Target, a LytR/AlgR family response regulator transcription factor from Flavihumibacter (possibly a single domain of it): MKELVFRTAGKWELVLQEEIQYIESCNKLSKVVTVHREYLLSTPLQVLADHLPPDLFIKVHRSFIVSKLHIRGISKGSVLVADKELPISRLGRSELKQKCRMFV

Starting binder, a 125-residue nanobody: QVQLVESGGGSVQAGGSLRLSCAASGKSLSTYDAGWFRQAPGKEREGVAALFYLDGSIYYADSVKGRFTVSLDNAKNTVYLQMNSLKPEDTALYYCAAIKPHPGIAVYTPSDIYWGQGTQVTVSA

The two are predicted to dock like this:
Amino acid sequence: MKELVFRTAGKWELVLQEEIQYIESCNKLSKVVTVHREYLLSTPLQVLADHLPPDLFIKVHRSFIVSKLHIRGISKGSVLVADKELPISRLGRSELKQKCRMFV
Amino acid sequence: QVQLVESGGGSVQAGGSLRLSCAASGKSLSTYDAGWFRQAPGKEREGVAALFYLDGSIYYADSVKGRFTVSLDNAKNTVYLQMNSLKPEDTALYYCAAIKPHPGIAVYTPSDIYWGQGTQVTVSA
Repeated sequence: MKELVFRTAGKWELVLQEEIQYIESCNKLSKVVTVHREYLLSTPLQVLADHLPPDLFIKVHRSFIVSKLHIRGISKGSVLVADKELPISRLGRSELKQKCRMFV
Repeated sequence: QVQLVESGGGSVQAGGSLRLSCAASGKSLSTYDAGWFRQAPGKEREGVAALFYLDGSIYYADSVKGRFTVSLDNAKNTVYLQMNSLKPEDTALYYCAAIKPHPGIAVYTPSDIYWGQGTQVTVSA
């Protein structure tokens, strides 16, 4: 239940869910940012949001999915994930408040 | 629903060869992505080789290209890893994996993945 297998550029990559910090839309690709390295997937961000475990991964903005395990703070219009301040939408803020008890 | 059993691991001197087998039961691997991961002591588990069903492509890690060959025997429902010119760096626990692919999805969760229990390969200098 902890491992994910990524098919990146025709490769099999094994990534632990707990290592993923956030995922960013990058043109038509999705960039998965982990504690070790970044992965570039051909899967669109919304498809990832629909497929990834919803208990851990929250789409907070049209361009960002964040891991609950790596949220360090939530403000009115942004979320701090590791050392990165990411924007959140109005709907994303509601989703975070509902699923992330440690900040509300 | 799919059970995978690896065999063929063992000890060999550098430069030698081994063939790993992964026999599947429950479902035919003919519509699955299937292949091999490995984990050396103190290291992350890494992808070694794979056969991808949807587009028919074959993947090899850069460290094994030209030395390892992955193949599927549909009649025996078995995926193989032929390992030639083995190096001490190939020492690891080798895991067979099978994944039911979904078009347009590049990420698979644990419920999508069937793993074998692993077979040890040890390559001495």

The site centered on target strand residues Leu4 to Arg7, Lys11, Trp12 and Leu14, with loop residue Thr43 and helical Leu48 and His51 alongside. The nanobody's CDR3 paired backbone to backbone with target Val5 and Arg7, its CDR2 met Arg7 and Trp12, and its framework covered Val5, Trp12 and Leu14. Numbering is sequential along each chain and follows no antibody scheme.

All structures and outcomes here came from computational prediction, and none was measured in an assay. Each candidate was built on and compared with the baseline, the best design up to that point, and its mutations were carried forward only if it improved on that design.

## Candidate 1: Ala50Leu, Ser57Tyr

Ala50Leu and Ser57Tyr, both in CDR2, were predicted to be damaging. Ala50 had rested against target Trp12, and Ser57 had hydrogen-bonded to target Arg7. The larger side chains may have crowded these spots, but the variant could not be placed reliably on the target, so the cause stayed uncertain.

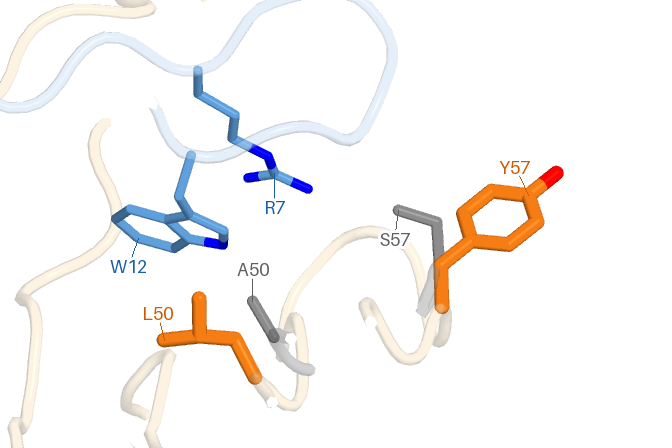
Ala50Leu and Ser57Tyr near target Arg7 and Trp12, with old side chains in gray, new ones in orange and target residues in blue. Throughout, dashed lines are the polar contacts of just the one model drawn; the text goes by what most predictions agree on, which may be fewer bonds.

## Candidate 2: Ala106Asp, Val107Ile

The CDR3 mutations Ala106Asp and Val107Ile were predicted to be strongly advantageous, and both entered the baseline. Asp106 kept alanine's backbone bonds to target Arg7 and Thr43, touched Leu41, and added hydrogen bonds to the side chains and backbone of Ser42 and Thr43. A carboxylate suits such a loop, rich in hydroxyl and amide donors. Ile107 stayed on target Phe6 and Leu48 while trading Leu4 for Leu41. The new polar network was a plausible source of the gain, though neither mutation was tried alone.

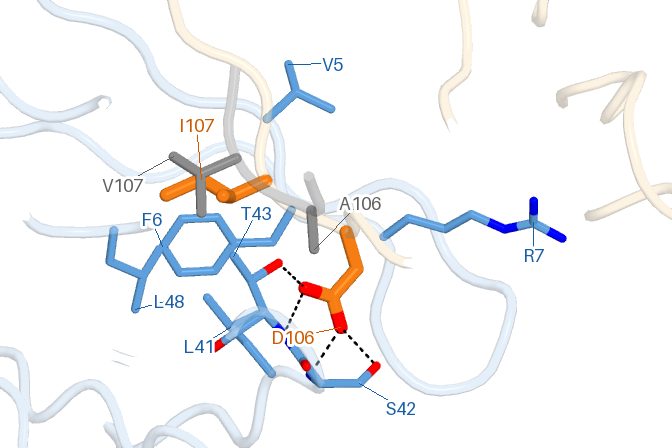
Ala106Asp and Val107Ile with target Phe6, Arg7, Leu41, Ser42, Thr43 and Leu48.

## Candidate 3: Tyr59Phe, Thr109Val

Tyr59Phe in CDR2 and Thr109Val in CDR3 were expected to help, and the pair was carried forward. Each removed a hydroxyl. In the baseline Tyr59 had touched only target Lys11, whereas Phe59 also lay against Gly10 and Trp12. Val109 kept threonine's contacts with target Leu4 and His51, and binder Gly104 gained a backbone hydrogen bond to target Thr43. Less polar side chains may have been easier to bury here.

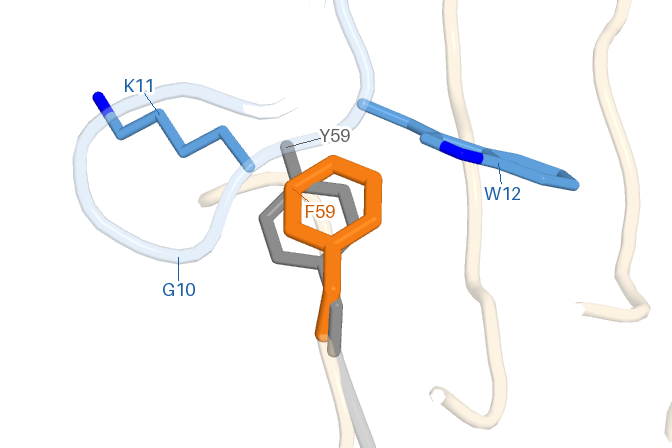
Tyr59Phe beside target Gly10, Lys11 and Trp12.

## Candidate 4: Phe52Asp

On its own, the CDR2 mutation Phe52Asp was expected to hurt. The ring had lain against target Arg7 and Trp12. Aspartate gave up that packing for a salt bridge with Arg7, which in turn lost its bonds to binder Asp55 and Ser57. The new charge apparently displaced existing partners while leaving Trp12 less covered.

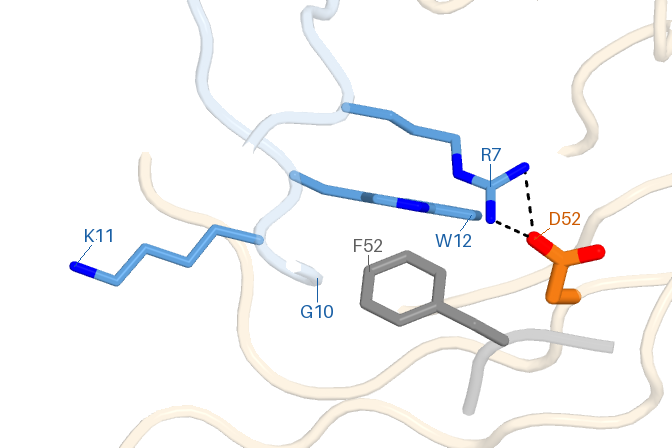
Phe52Asp with target Arg7, Gly10, Lys11 and Trp12.

## Candidate 5: Phe59Tyr, Ile105Val

Combining Phe59Tyr in CDR2 with Ile105Val in CDR3 was predicted to be damaging. With its hydroxyl restored, residue 59 kept target Lys11 but lost Gly10 and Trp12, and binder Gly104 no longer bonded to target Thr43. Residue 105 only grazed the target in either form, which made the tyrosine the likelier cause.

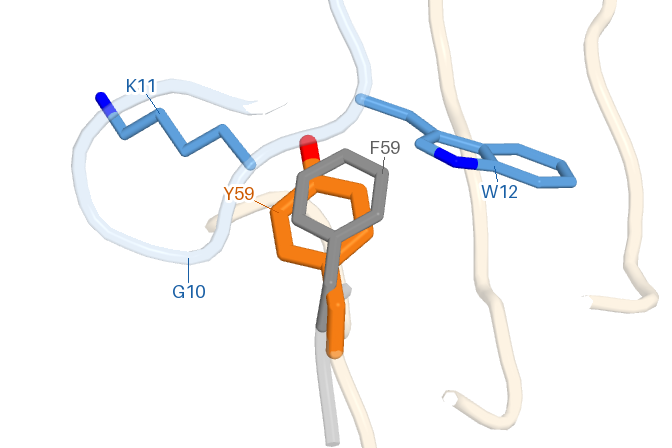
Phe59Tyr next to target Gly10, Lys11 and Trp12.

## Candidate 6: Ile99Leu

Ile99Leu in CDR3 was predicted to be advantageous and joined the baseline. Both isomers packed against target Val5 and Trp12, but their neighbors shifted. Binder His102 and Ile105 gained contact with target His51, and Ile105 with Thr43, while binder Ala97, Gly104 and Ile107 lost their contacts with target Trp12, Thr43 and Leu41, respectively. Moving the side-chain branch away from the backbone may have let the loop settle more favorably.

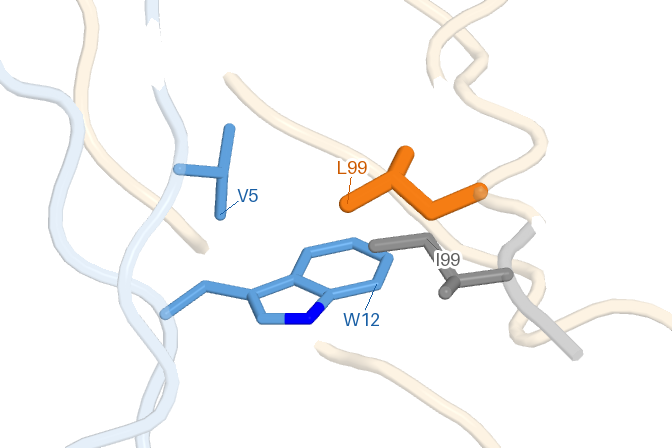
Ile99Leu against target Val5 and Trp12.

## Candidate 7: Phe59Leu, Val109Trp

Phe59Leu in CDR2 and Val109Trp in CDR3 were predicted to be tolerated, leaving the baseline in place. Leu59 touched target Gly10 as well as Lys11, the only contact Phe59 had retained. Val109 had by now covered target Leu4, His51, Leu52 and Pro53, and tryptophan exchanged Leu4 and Pro53 for Leu48. Binder His102 and Ile105 left target His51, so gains and losses may have canceled.

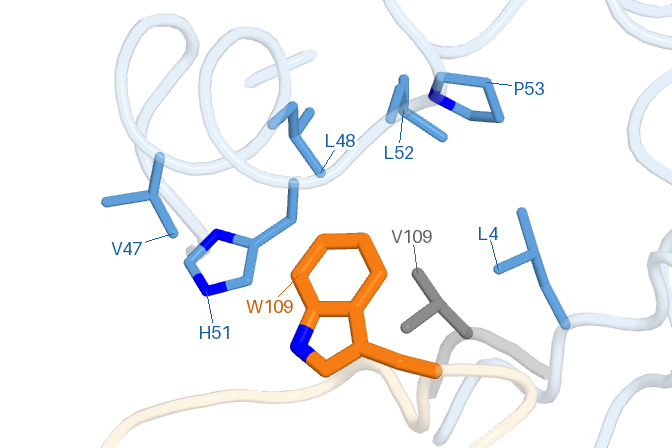
Val109Trp among target Leu4, Val47, Leu48, His51, Leu52 and Pro53.

## Candidate 8: Phe52Met, Asp112Gln

No real change was expected from Phe52Met in CDR2 together with Asp112Gln in CDR3. Methionine preserved the packing on target Arg7 and Trp12, and glutamine preserved the hydrogen bond to target His51. This suggested that position 52 needed nonpolar bulk more than a ring, and that position 112 could manage without a charge.

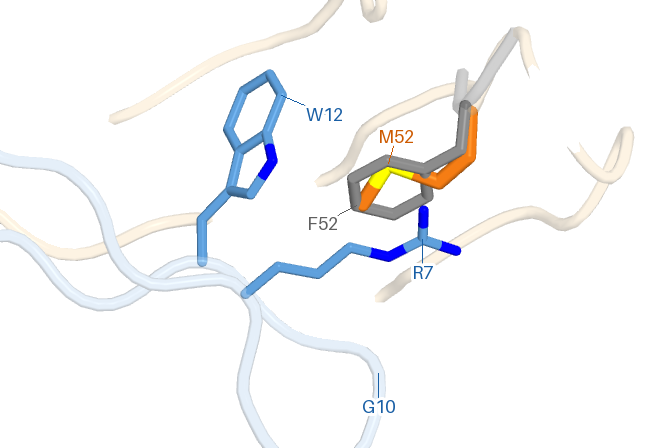
Phe52Met near target Arg7, Gly10 and Trp12.

## Candidate 9: Asp106Thr, Pro110Leu

Asp106Thr and Pro110Leu, both in CDR3, were expected to hurt. Threonine kept the backbone pairing and a hydrogen bond to target Thr43, but lost Leu41 and all bonding to Ser42. Pro110 had touched target Leu4, whereas leucine met Lys2. Either the thinner polar network or the loss of proline's rigidity could have been responsible.

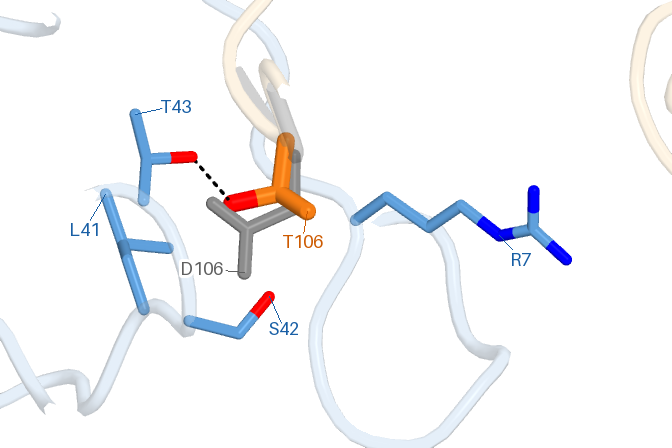
Asp106Thr with target Arg7, Leu41, Ser42 and Thr43.

## Candidate 10: Gly104Met, Asp106Trp

The CDR3 pair Gly104Met and Asp106Trp was predicted to be severely damaging. Trp106 held the backbone bonds and leaned on target Arg7 and Ser42, but aspartate's side-chain bonds to Ser42 and Thr43 were gone, probably because an indole cannot accept hydrogen bonds as a carboxylate does. Met104, like glycine, hardly reached target Thr43 and may have restricted the loop.

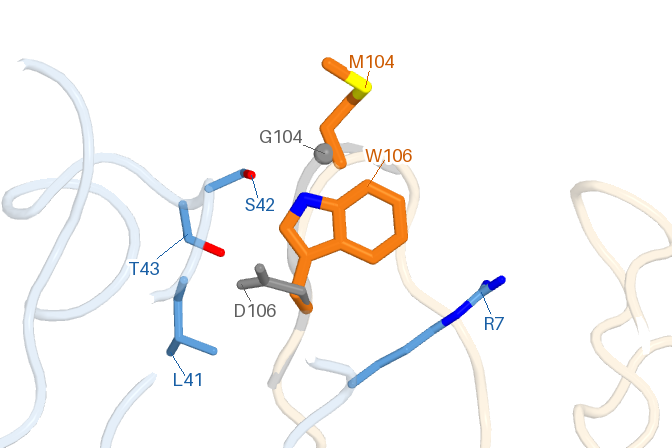
Gly104Met and Asp106Trp by target Arg7, Leu41, Ser42 and Thr43.

## Candidate 11: Ile105Val, Ile107Ser

Ile105Val with Ile107Ser, again in CDR3, was expected to hurt. Ile105 had spanned target Thr43, Val47 and His51, and valine kept only His51. Ser107 still touched target Phe6 and made a backbone hydrogen bond to His51, but no longer reached Leu48. A small polar residue seemed a poor filler for this hydrophobic patch.

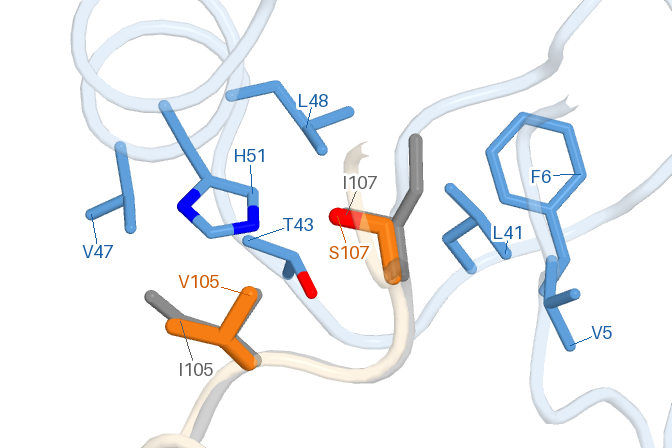
Ile105Val and Ile107Ser with target Phe6, Thr43, Val47, Leu48 and His51.

## Candidate 12: Gly35Ala, Tyr108Asp

Gly35Ala in CDR1 and Tyr108Asp in CDR3 were predicted to be highly damaging. Ala35 pressed on target Trp12, which glycine had only brushed. Asp108 kept tyrosine's backbone pairing and contact with target Val5. Both it and binder Asp33 formed salt bridges with target Arg7, which lost binder Phe52, Asp55 and Ser57. As with Phe52Asp, an added acid appeared to pull the arginine from its partners, though crowding at Trp12 may have contributed.

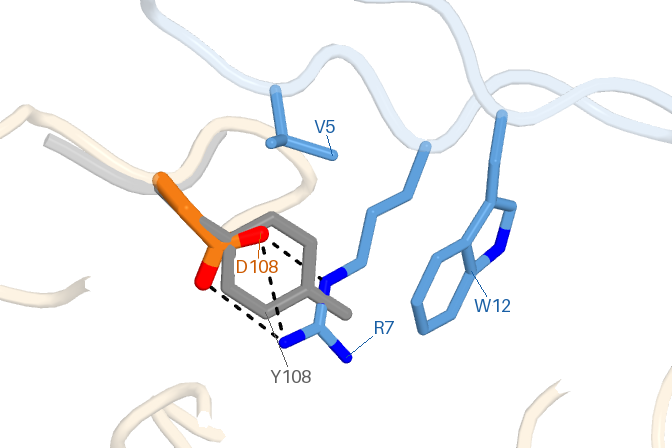
Tyr108Asp near target Val5, Arg7 and Trp12.

## Candidate 13: Ile105Val

Tried alone, Ile105Val in CDR3 was predicted to be tolerated, and isoleucine stayed. Valine again kept target His51 and lost Thr43 and Val47, so those contacts seemed dispensable. This pointed to Ile107Ser as the harmful part of candidate 11 and, less directly because the baseline differed, to Phe59Tyr in candidate 5.

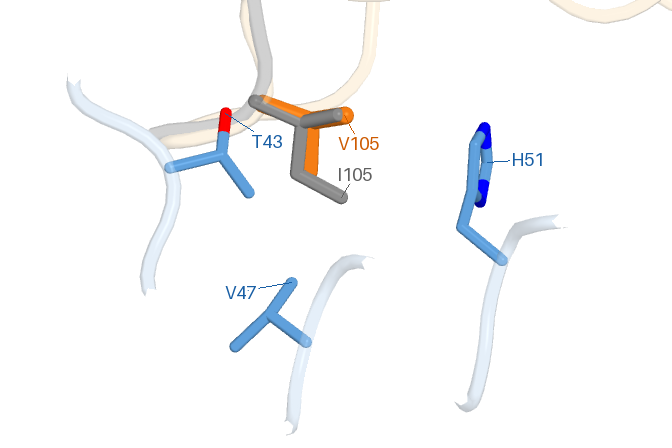
Ile105Val beside target Thr43, Val47 and His51.

## Candidate 14: Asp106Gln, Pro110Arg

The CDR3 mutations Asp106Gln and Pro110Arg were expected to be neutral. Glutamine reproduced aspartate's hydrogen bonds to target Ser42 and Thr43 and added one to the Arg7 backbone. Arg110 largely gave up proline's contact with target Leu4. Hydrogen bonding therefore seemed to matter more than charge at position 106.

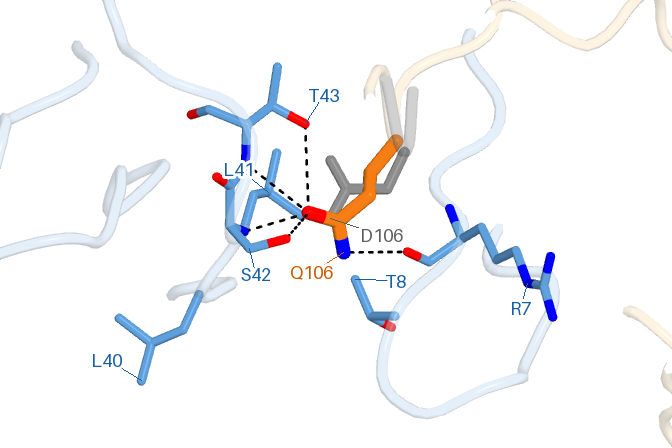
Asp106Gln with target Arg7, Leu41, Ser42 and Thr43.

## Candidate 15: Leu54Arg, Ile107Tyr

Leu54Arg in CDR2 plus Ile107Tyr in CDR3 was predicted to be damaging. Residue 54 made no lasting contact before or after. Tyr107 extended beyond target Phe6 and Leu48 to Leu41, Thr43 and His51, hydrogen-bonding to the last. However, binder His102 and Ile105 lost target His51, and Ile105 lost Thr43. The ring may have displaced its neighbors, although an effect of the arginine could not be excluded.

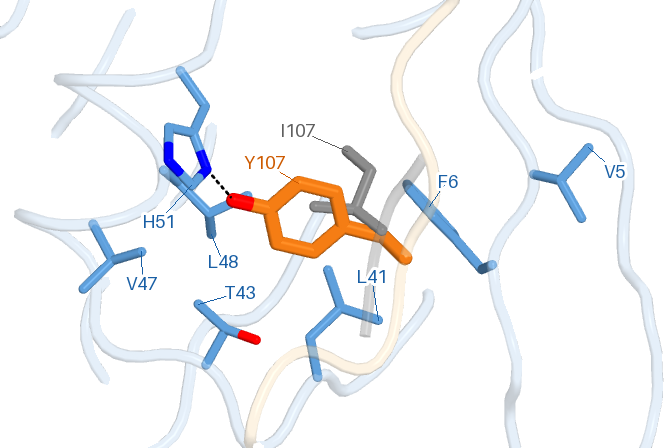
Ile107Tyr among target Phe6, Leu41, Thr43, Leu48 and His51.

## Candidate 16: Phe59Trp, Asp106Gly

Phe59Trp in CDR2 and Asp106Gly in CDR3 were together expected to hurt. Trp59 added target Gly10 and Trp12 to the Lys11 contact, while Gly106 retained only the backbone bonds to target Arg7 and Thr43. Losing the side-chain bonds to the Ser42 and Thr43 loop probably outweighed any benefit from the wider packing.

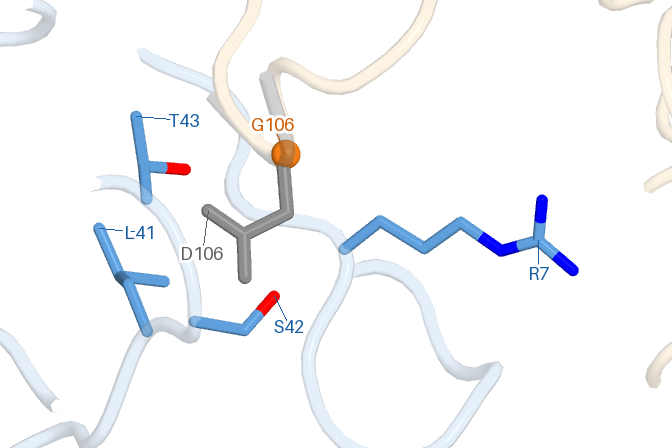
Asp106Gly by target Arg7, Leu41, Ser42 and Thr43.

## Candidate 17: Ser57Arg, Asp112Pro

Ser57Arg in CDR2 with Asp112Pro in CDR3 was predicted to be very damaging. The original residues had hydrogen-bonded to target Arg7 and His51, respectively. No trustworthy complex was obtained, so repulsion between the arginines and distortion of CDR3 by proline remained conjectures.

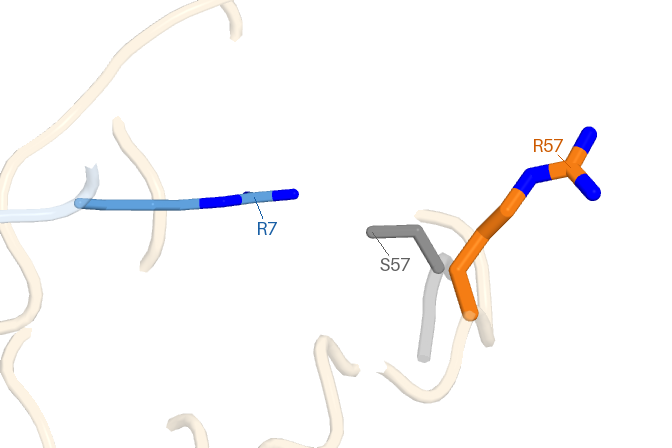
Ser57Arg near target Arg7, with the variant laid onto the baseline's pose.

## Candidate 18: Gly35Tyr

The single CDR1 mutation Gly35Tyr was expected to hurt. Where glycine had scarcely touched target Trp12, tyrosine packed against both it and Val5. Meanwhile binder Leu99 lost target Trp12, Ile113 lost Val5, and Ser57 lost its bond to Arg7. The ring seemed to intrude on space that other residues already used.

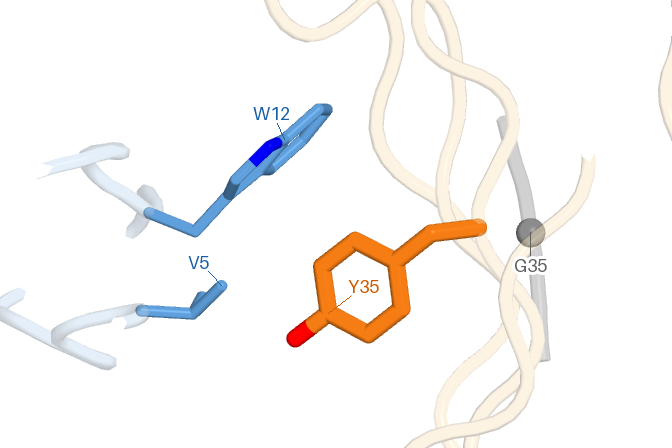
Gly35Tyr against target Val5 and Trp12.

## Candidate 19: Asp33Phe, Ser57Asp

Asp33Phe in CDR1 and Ser57Asp in CDR2 were predicted to be damaging. Phe33 reached target Trp12, which aspartate had merely skimmed, but binder Phe52 lost both Trp12 and Arg7. Asp57 did not replace serine's hydrogen bond to target Arg7, and the salt bridge from binder Asp55 also disappeared. Either mutation could have unsettled this cluster.

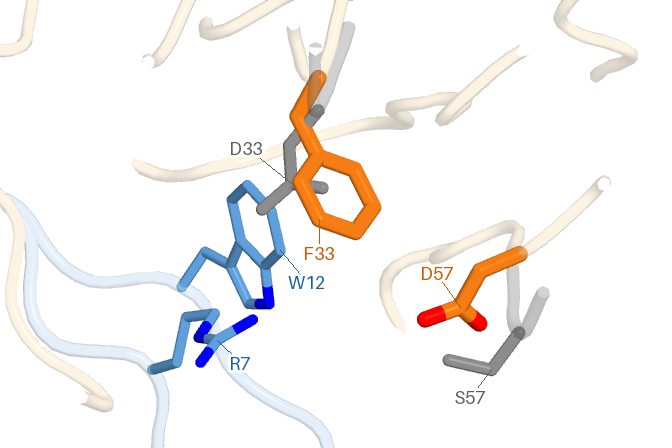
Asp33Phe and Ser57Asp with target Arg7 and Trp12.

## Final design

The best design was candidate 6, which carried Tyr59Phe, Ile99Leu, Ala106Asp, Val107Ile and Thr109Val. It was predicted to be far better than the start, with a confidently modelled interface.

Final sequence: QVQLVESGGGSVQAGGSLRLSCAASGKSLSTYDAGWFRQAPGKEREGVAALFYLDGSIFYADSVKGRFTVSLDNAKNTVYLQMNSLKPEDTALYYCAALKPHPGIDIYVPSDIYWGQGTQVTVSA

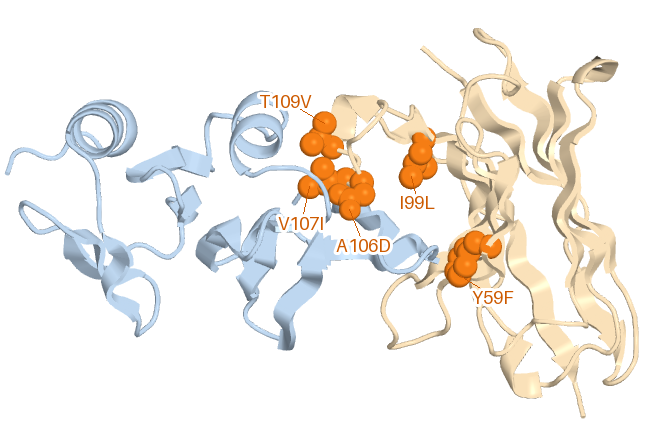
The whole final complex, with the target in pale blue, the binder in pale orange and side chains that differ from the start as orange spheres.

## What the target wants

The predictions favored a CDR3 that paired its backbone with target Val5 and Arg7 through binder positions 108 and 106. Position 106 did best with a side chain that hydrogen-bonded to both target Ser42 and Thr43, either aspartate or glutamine. Isoleucine at 107 suited target Phe6 and Leu48, whereas designs with serine or tyrosine there fared worse. A nonpolar residue at 109 covered the surface around target His51 and Leu52.

Target Val5, Trp12 and Leu14 were best served by hydrophobic cover from binder Phe37, Leu99 and Trp115, with glycine leaving room at 35. Target Arg7 favored nonpolar bulk at binder position 52, together with Asp55 and Ser57. At 59, phenylalanine appeared preferable to tyrosine, and leucine was tolerated.

The predictions argued against extra acids competing for target Arg7 and against bulky residues crowding target Trp12. Every design that replaced binder Ser57 also fell short, though each carried a second mutation. New contacts generally did not pay when they displaced established ones.